Editing a nanobody against a DUF5082 domain-containing protein

The target is a DUF5082 domain-containing protein: MTEKELLLRHSALIVKDLFKSLNTVVNKYYKFSDTSYKSEVGTSQYWKSVAGMEQMQLEIEQLLEQLKAMDEITNWNSKLHQDRYKFVEKYSEILTRYEEWEQW

The starting nanobody, numbered sequentially rather than by an antibody scheme: QVQLVESGGGLVQAGGSLRLSCAASGISVRSPEMAWYRQDPGKQRALVARIDPDGRTKYDDSVKGRFTISRDNAKNTVHLQMNSLKPEDTAVYYCNAISIRGGKEYWGQGTQVTVSS

Here is the predicted structure of the unmutated complex.
């Protein structure tokens, strides 16, 4: 048992929980998206669902920042980096900020 | 600055077709909800068709089966294919975008569609 081995074990558990949270927030985003689709534009229900979608986008961005911090803590563990990148690529349309990422 | 510019309107005989285009700048057409509205003189704008970020579409009952909304992400445009046109379809047609970020709504200047009997 080394300090480095303990760090990697704890980091893996944190990363697993962060991805679980990401999946939960993505599901909530699509529930709000479905509500906006079913709603008449201009109604309270429509605008509430749009606001919900925005809030879920912000939560996804925050969770991705935490995963990025875990990359730094784990010295850019290649699996964590690949998994985070795949998430961004898969759900880029949810992440308004990541639409700008094509400009980099 | 966001701009939506409609084109493709004009005069057409009943039974004919038109294809409206909405060119967007300052905003991607990929992420907002995009829509076409119509306005008759002295009336409020009414939804004709809309398309969400997932590509799901919704149409006013009067145009179902005749009109098709579509999105071309590569050209950053939204289209309304208008088939089997009727004199009742005569109106000014507006492109609309609703951004999720901030809930902002954007409108084009409109394009006139006139269907003669």

All structures and binding effects described here are computed predictions, and none has been measured.

The first step is V29F in CDR1, and predicted binding is weaker. The binder's Val29 has no stable contact with the target, and the Phe29 variant cannot be placed on it reliably, so contacts do not explain the drop. The starting design remains the current lead.

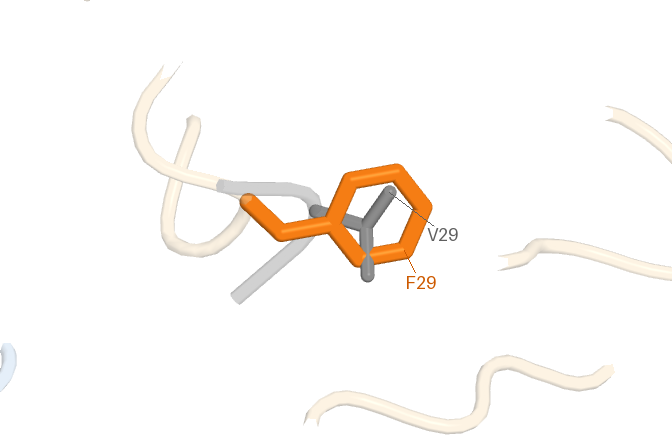
V29F, with the old side chain in gray and the new one in orange; target residues, blue in these close-ups, are too distant to appear here. In every panel, a dashed line is a polar contact in that particular model; only those that persist from model to model count as bonds in the text.

Next comes S28K, also in CDR1, which ranks lower. The binder's Ser28 makes no lasting contact either. Lysine adds length and positive charge, but the modelled complex is too uncertain to say where they end up, and the edit is dropped.

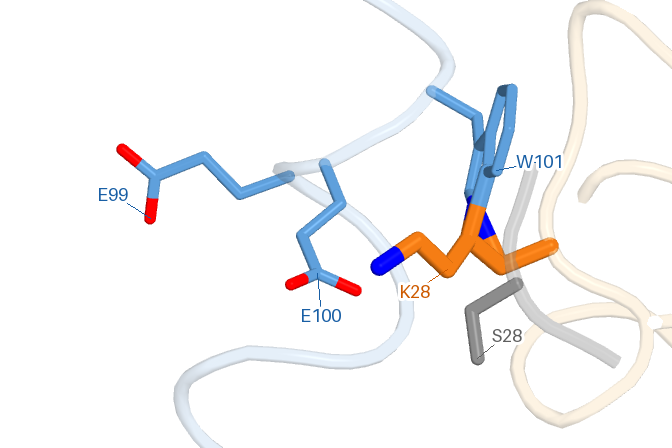
S28K with target residues Glu99, Glu100 and Trp101.

With S99G in CDR3, predicted affinity decreases. The binder's Ser99 only grazes target Val50, so there is little direct contact to lose. Glycine may make the loop too flexible, although without a dependable structure that is a guess. Serine stays.

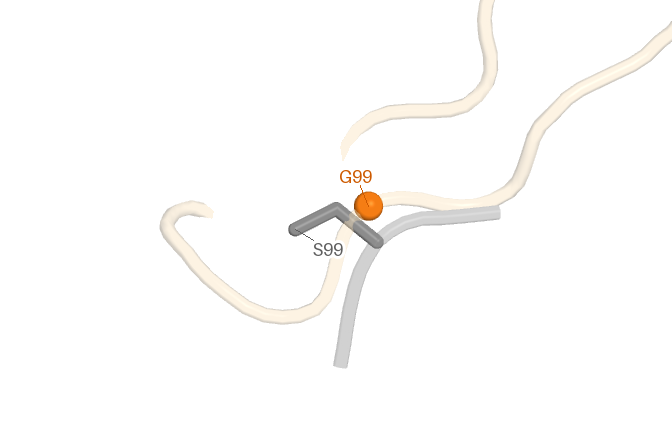
S99G, with no target residue near enough to draw.

Combining I100H and G102R in CDR3 gives a poorer predicted binder. In the current lead, Ile100 rests against target Met53 and Glu54, while the binder's Gly102 backbone hydrogen-bonds to that same glutamate. Histidine is more polar than isoleucine, and arginine restricts a backbone that glycine leaves free. Either could disturb the loop, but the variant has no clear binding mode, and neither edit is kept.

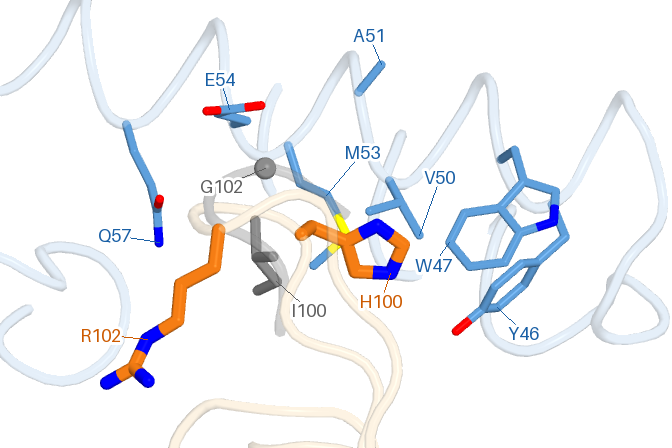
I100H and G102R beside target residues including Trp47, Met53, Glu54 and Gln57.

The step pairing D52E in CDR2 with I98G in CDR3 has a negative predicted effect. The binder's Asp52 just brushes target Ser33 and Tyr37, whereas its Ile98 lies against the rings of target Tyr46 and Trp47. Losing that hydrophobic side chain is a plausible cause, but the new contacts are uncertain and the longer acid at 52 could also contribute. The current lead is unchanged.

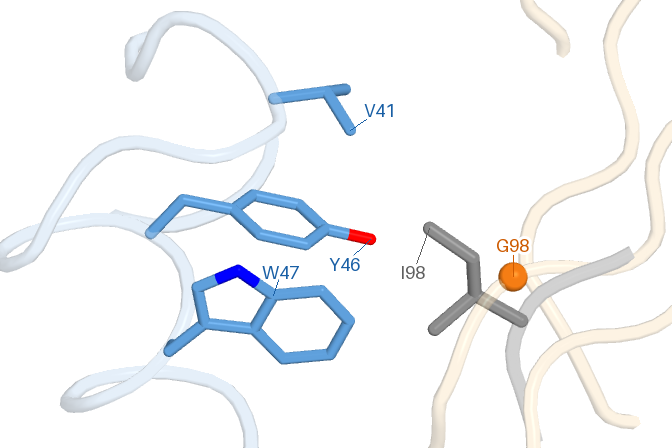
I98G with target Val41, Tyr46 and Trp47.

K58Y in CDR2 together with S99V in CDR3 ranks lower. The binder's Lys58 lies along target Tyr37 and hydrogen-bonds to its backbone, a double role suited to a flexible chain with an amine at the tip. A rigid ring may not manage both, and valine adds branching where serine hardly reaches the target. No trustworthy placement emerges to separate these ideas, and both edits are discarded.

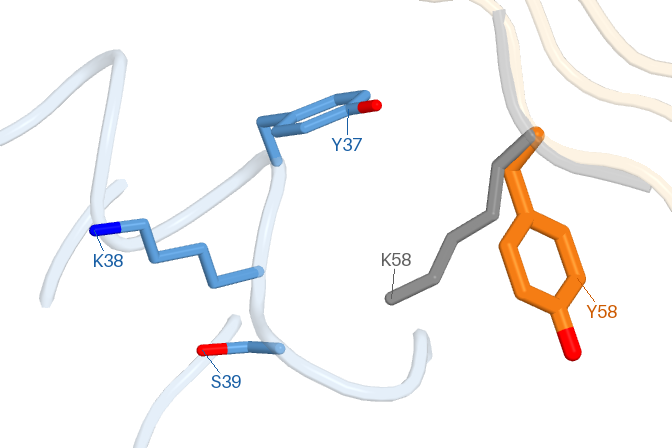
K58Y next to target Tyr37, Lys38 and Ser39.

For S31R in CDR1 plus E105Q in CDR3, predicted binding is weaker. The binder's Ser31 and Glu105 make only glancing contact with target Glu93 and Trp47, respectively. An arginine near a glutamate looks attractive on paper, but no reliable structure supports a salt bridge, and the old contacts leave the decline unexplained. Neither edit goes forward.

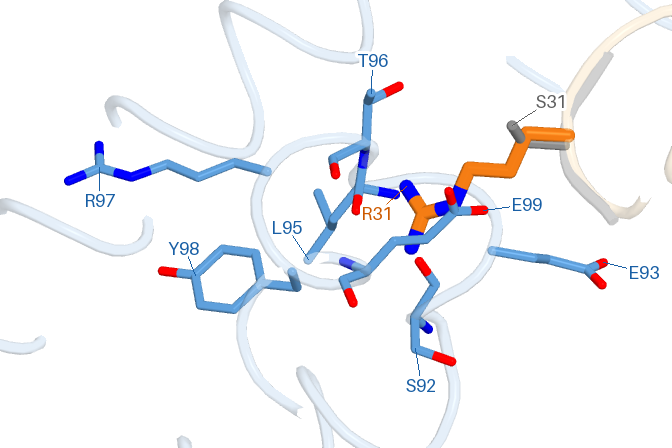
S31R with target residues including Glu93, Thr96 and Arg97.

I100R on its own decreases predicted affinity. It replaces the compact hydrocarbon that sits against target Met53 and Glu54 with a long, charged chain, and the binder's position becomes uncertain. Together with the earlier histidine variant, this suggests the spot prefers nonpolar packing despite the nearby acid. Ile100 stays in the binder.

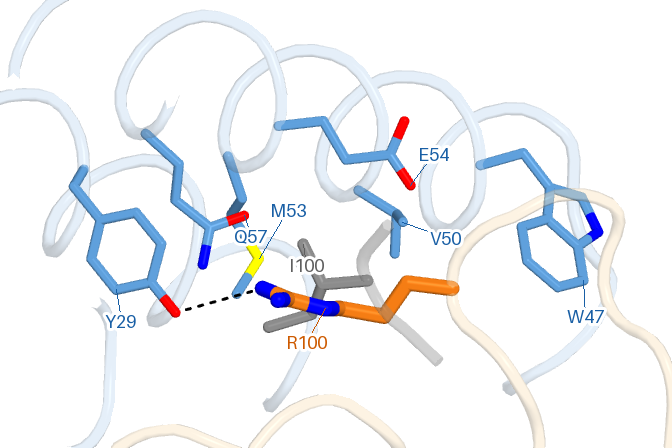
I100R among target residues including Val50, Met53, Glu54 and Gln57.

The next step combines S28K in CDR1 with P53F in CDR2, and predicted binding is much stronger. The binder's Pro53 only skims target Glu93, but Phe53 settles against target Val50 and Met53 as the nanobody shifts position. Its Lys28 now leans on target Trp101, and its Asp52 on target Tyr37. An aromatic ring covering two hydrophobic side chains is a likely source of the gain. Since S28K alone ranks lower, P53F makes the difference between those two variants, though whether it needs the lysine is untested. Both edits enter the current lead.

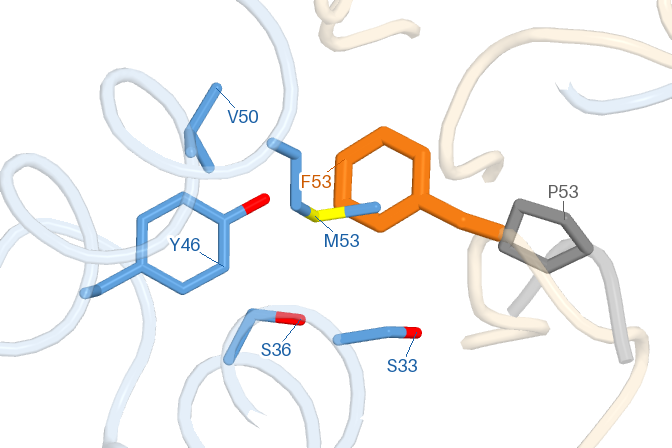
P53F with target Ser33, Ser36, Tyr46, Val50 and Met53.

E33F in CDR1 ranks far lower than the current lead. The binder's Glu33 both touches the side chain of target Tyr46 and hydrogen-bonds to it. Phenylalanine could offer packing but cannot accept that bond, which may be why no convincing complex is found. Glutamate is retained.

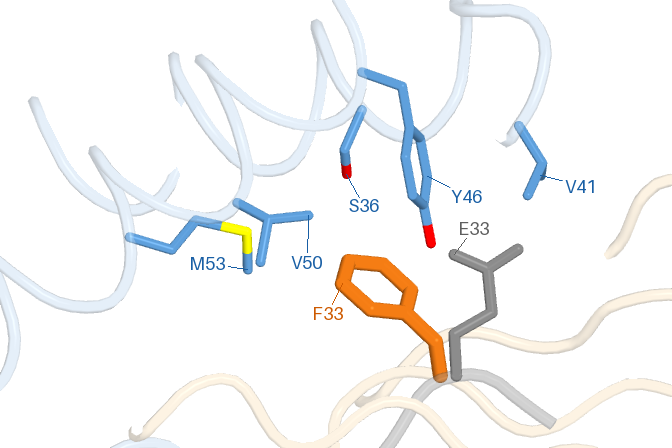
E33F with target residues including Ser36, Val41 and Tyr46.

With F53H and R56V, both in CDR2, predicted affinity decreases sharply. Histidine puts a smaller, more polar ring where the binder's Phe53 covers target Val50 and Met53. Valine cannot reproduce the polar contacts of the binder's Arg56, which forms a salt bridge with target Asp34 and hydrogen-bonds to the side chain and backbone of target Ser33, besides lying on Tyr37. The variant's placement is unresolved and either edit could be responsible, so both are left behind.

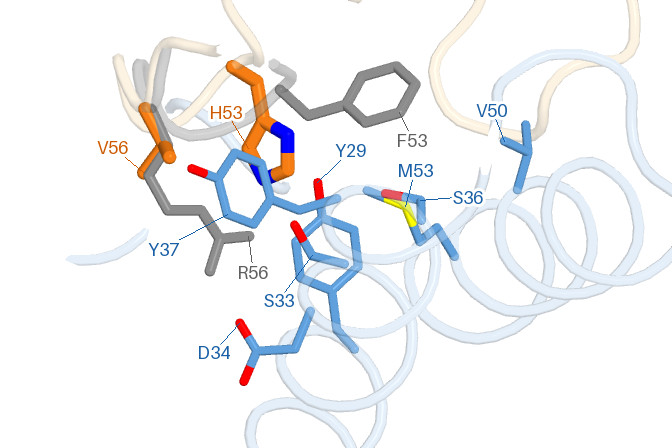
F53H and R56V with target residues including Ser33, Asp34, Tyr37, Val50 and Met53.

R56I alone makes a much poorer predicted binder, with no well-defined complex. Isoleucine is hydrophobic enough for target Tyr37, but it lacks the reach, charge and hydrogen-bond donors that arginine offers to target Asp34 and Ser33. Losing the arginine is thus enough for a large drop, which fits the valine variant too. Arg56 remains in the current lead.

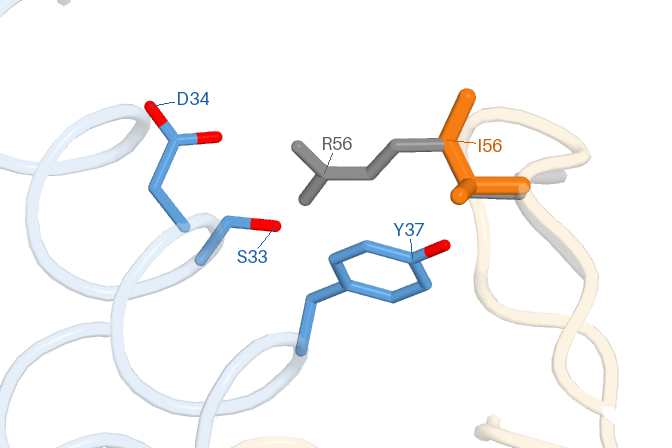
R56I with target Ser33, Asp34 and Tyr37.

The CDR1 pair K28I and E33W has a strongly negative predicted effect. It replaces the lysine resting on target Trp101 and the glutamate bonded to target Tyr46, and the new contacts cannot be read with confidence. Both variants with an aromatic at binder position 33 fare badly, suggesting a need for a smaller hydrogen-bond acceptor, although K28I may share the blame here. The pair is dropped.

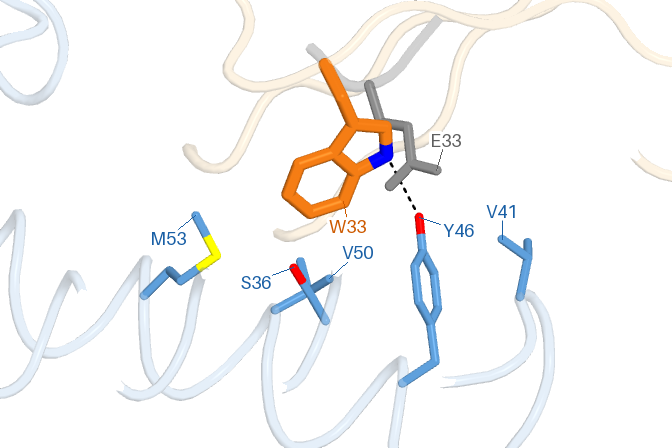
E33W with target residues including Ser36, Tyr46 and Val50.

D52N in CDR2 increases predicted affinity. The binder's Asn52 keeps the contact that aspartate makes with target Tyr37 and adds a hydrogen bond to target Ser36, which the binder's Phe53 now touches too. Meanwhile the binder's Arg56 gives up its hydrogen bonds to target Ser33, so those appear dispensable. Asparagine has nearly the shape of aspartate but is neutral and can donate hydrogen bonds, which probably suits this hydroxyl-rich patch. The edit joins the current lead.

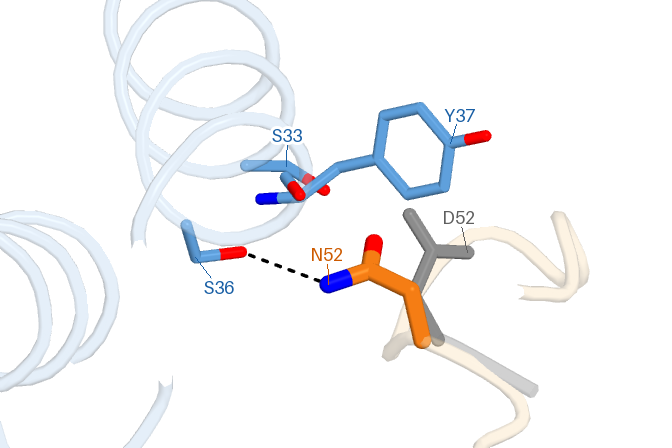
D52N with target Ser33, Ser36 and Tyr37.

V29F in CDR1 combined with D54V in CDR2 ranks higher. The binder's Asp54 scarcely reaches target Ser33, whereas Val54 nestles among target Tyr29, Tyr30, Glu93 and Ile94, and its backbone hydrogen-bonds to target Arg97. The nanobody shifts, and its Arg30 gains salt bridges to target Glu61 and Glu100 plus a backbone hydrogen bond to target Gln57. In exchange, the binder's Asn52 loses its contacts with target Ser36 and Tyr37, and its Phe53 leaves that serine.

Binder position 29 has no stable target contact before or after. The contacts therefore point toward valine, which should be easier than a carboxylate to bury beside aromatic rings and a glutamate, but an indirect role for Phe29 is not excluded. Both edits are carried into the current lead.

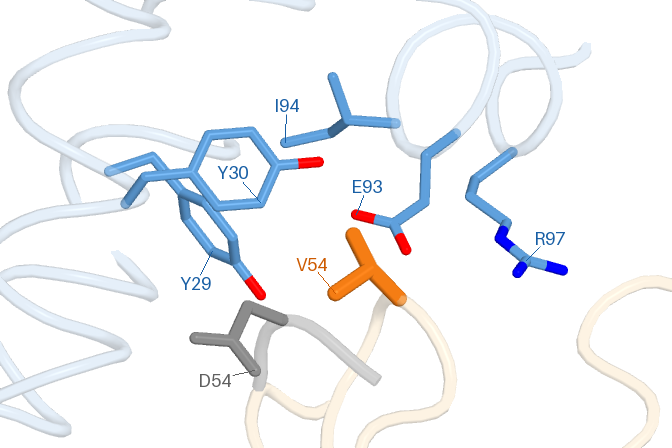
D54V with target Tyr29, Tyr30, Glu93, Ile94 and Arg97.

After V54N and K58N in CDR2, predicted binding is far weaker. One asparagine replaces the valine tucked against target Tyr29, Tyr30 and Ile94. The other may be too short to reach the backbone of target Tyr37 as lysine does. The complex is poorly defined and the two effects cannot be separated, so the current lead stands.

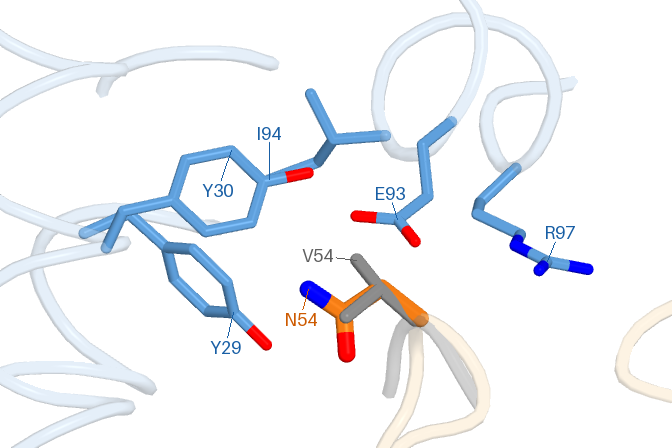
V54N with target Tyr29, Tyr30, Glu93, Ile94 and Arg97.

V54S by itself ranks far lower, with no dependable binding geometry, and is not kept. Serine could in principle preserve the backbone bond to target Arg97, but it lacks valine's methyl groups for the surrounding side chains. Nonpolar packing therefore seems important here. That fits the asparagine variant, and also aspartate being tolerated in an earlier orientation where it hardly touches the target.

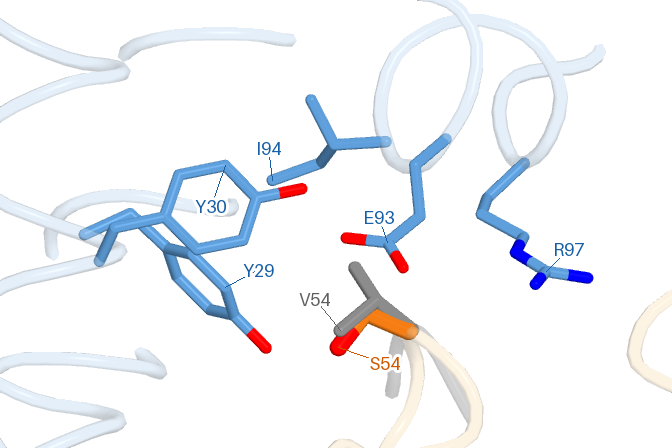
V54S with target Tyr29, Tyr30, Glu93, Ile94 and Arg97.

The best design overall carries S28K, V29F, D52N, P53F and D54V. It ranks far higher than the start, and its interface is predicted with confidence.

Its sequence: QVQLVESGGGLVQAGGSLRLSCAASGIKFRSPEMAWYRQDPGKQRALVARINFVGRTKYDDSVKGRFTISRDNAKNTVHLQMNSLKPEDTAVYYCNAISIRGGKEYWGQGTQVTVSS

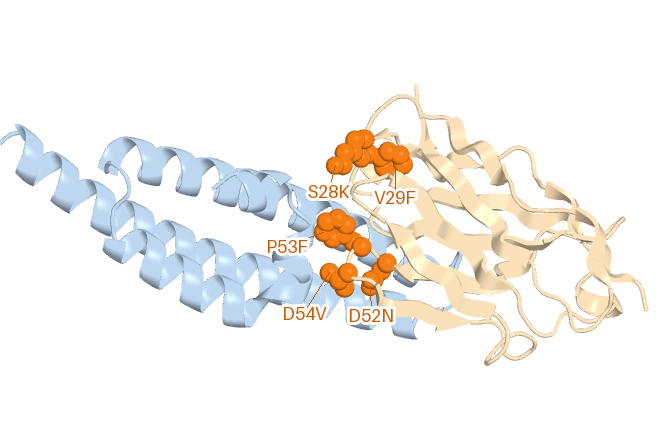
The whole final complex, with the target in pale blue, the binder in pale orange and side chains that differ from the start as orange spheres.

Against this target, the predictions favor a hydrophobic CDR2 tip surrounded by polar anchors. Binder position 53 does best with a nonpolar aromatic ring, which in the final orientation has moved to target Gln57, Ile94, Arg97 and Tyr98. Position 54 favors a small branched hydrophobe against target Tyr29, Tyr30 and Ile94. Position 52 favors a neutral amide, which ends up bonded to target Ser33 and touching Met53.

Around that tip, they favor keeping the binder's Arg56 for target Asp34 and Tyr37, its Glu33 for target Tyr46, and its nonpolar Ile100, finally against target Trp47, Ala51 and Glu54. Support for the binder's Ile98 and Lys58 comes only from paired edits. Its Arg50 bonds to the backbone around target Tyr37, its Arg30 pairs with target Glu61 and Glu100, and its Lys28 pairs with target Glu99, but the value of these contacts is not tested separately.

The predictions disfavor aromatics at binder position 33, branched hydrophobes at 56, small polar residues at 54, glycine at 99 and arginine at 100. Added hydrophobicity appears to pay where it meets nonpolar target surface, and to cost where it displaces a well-matched polar anchor.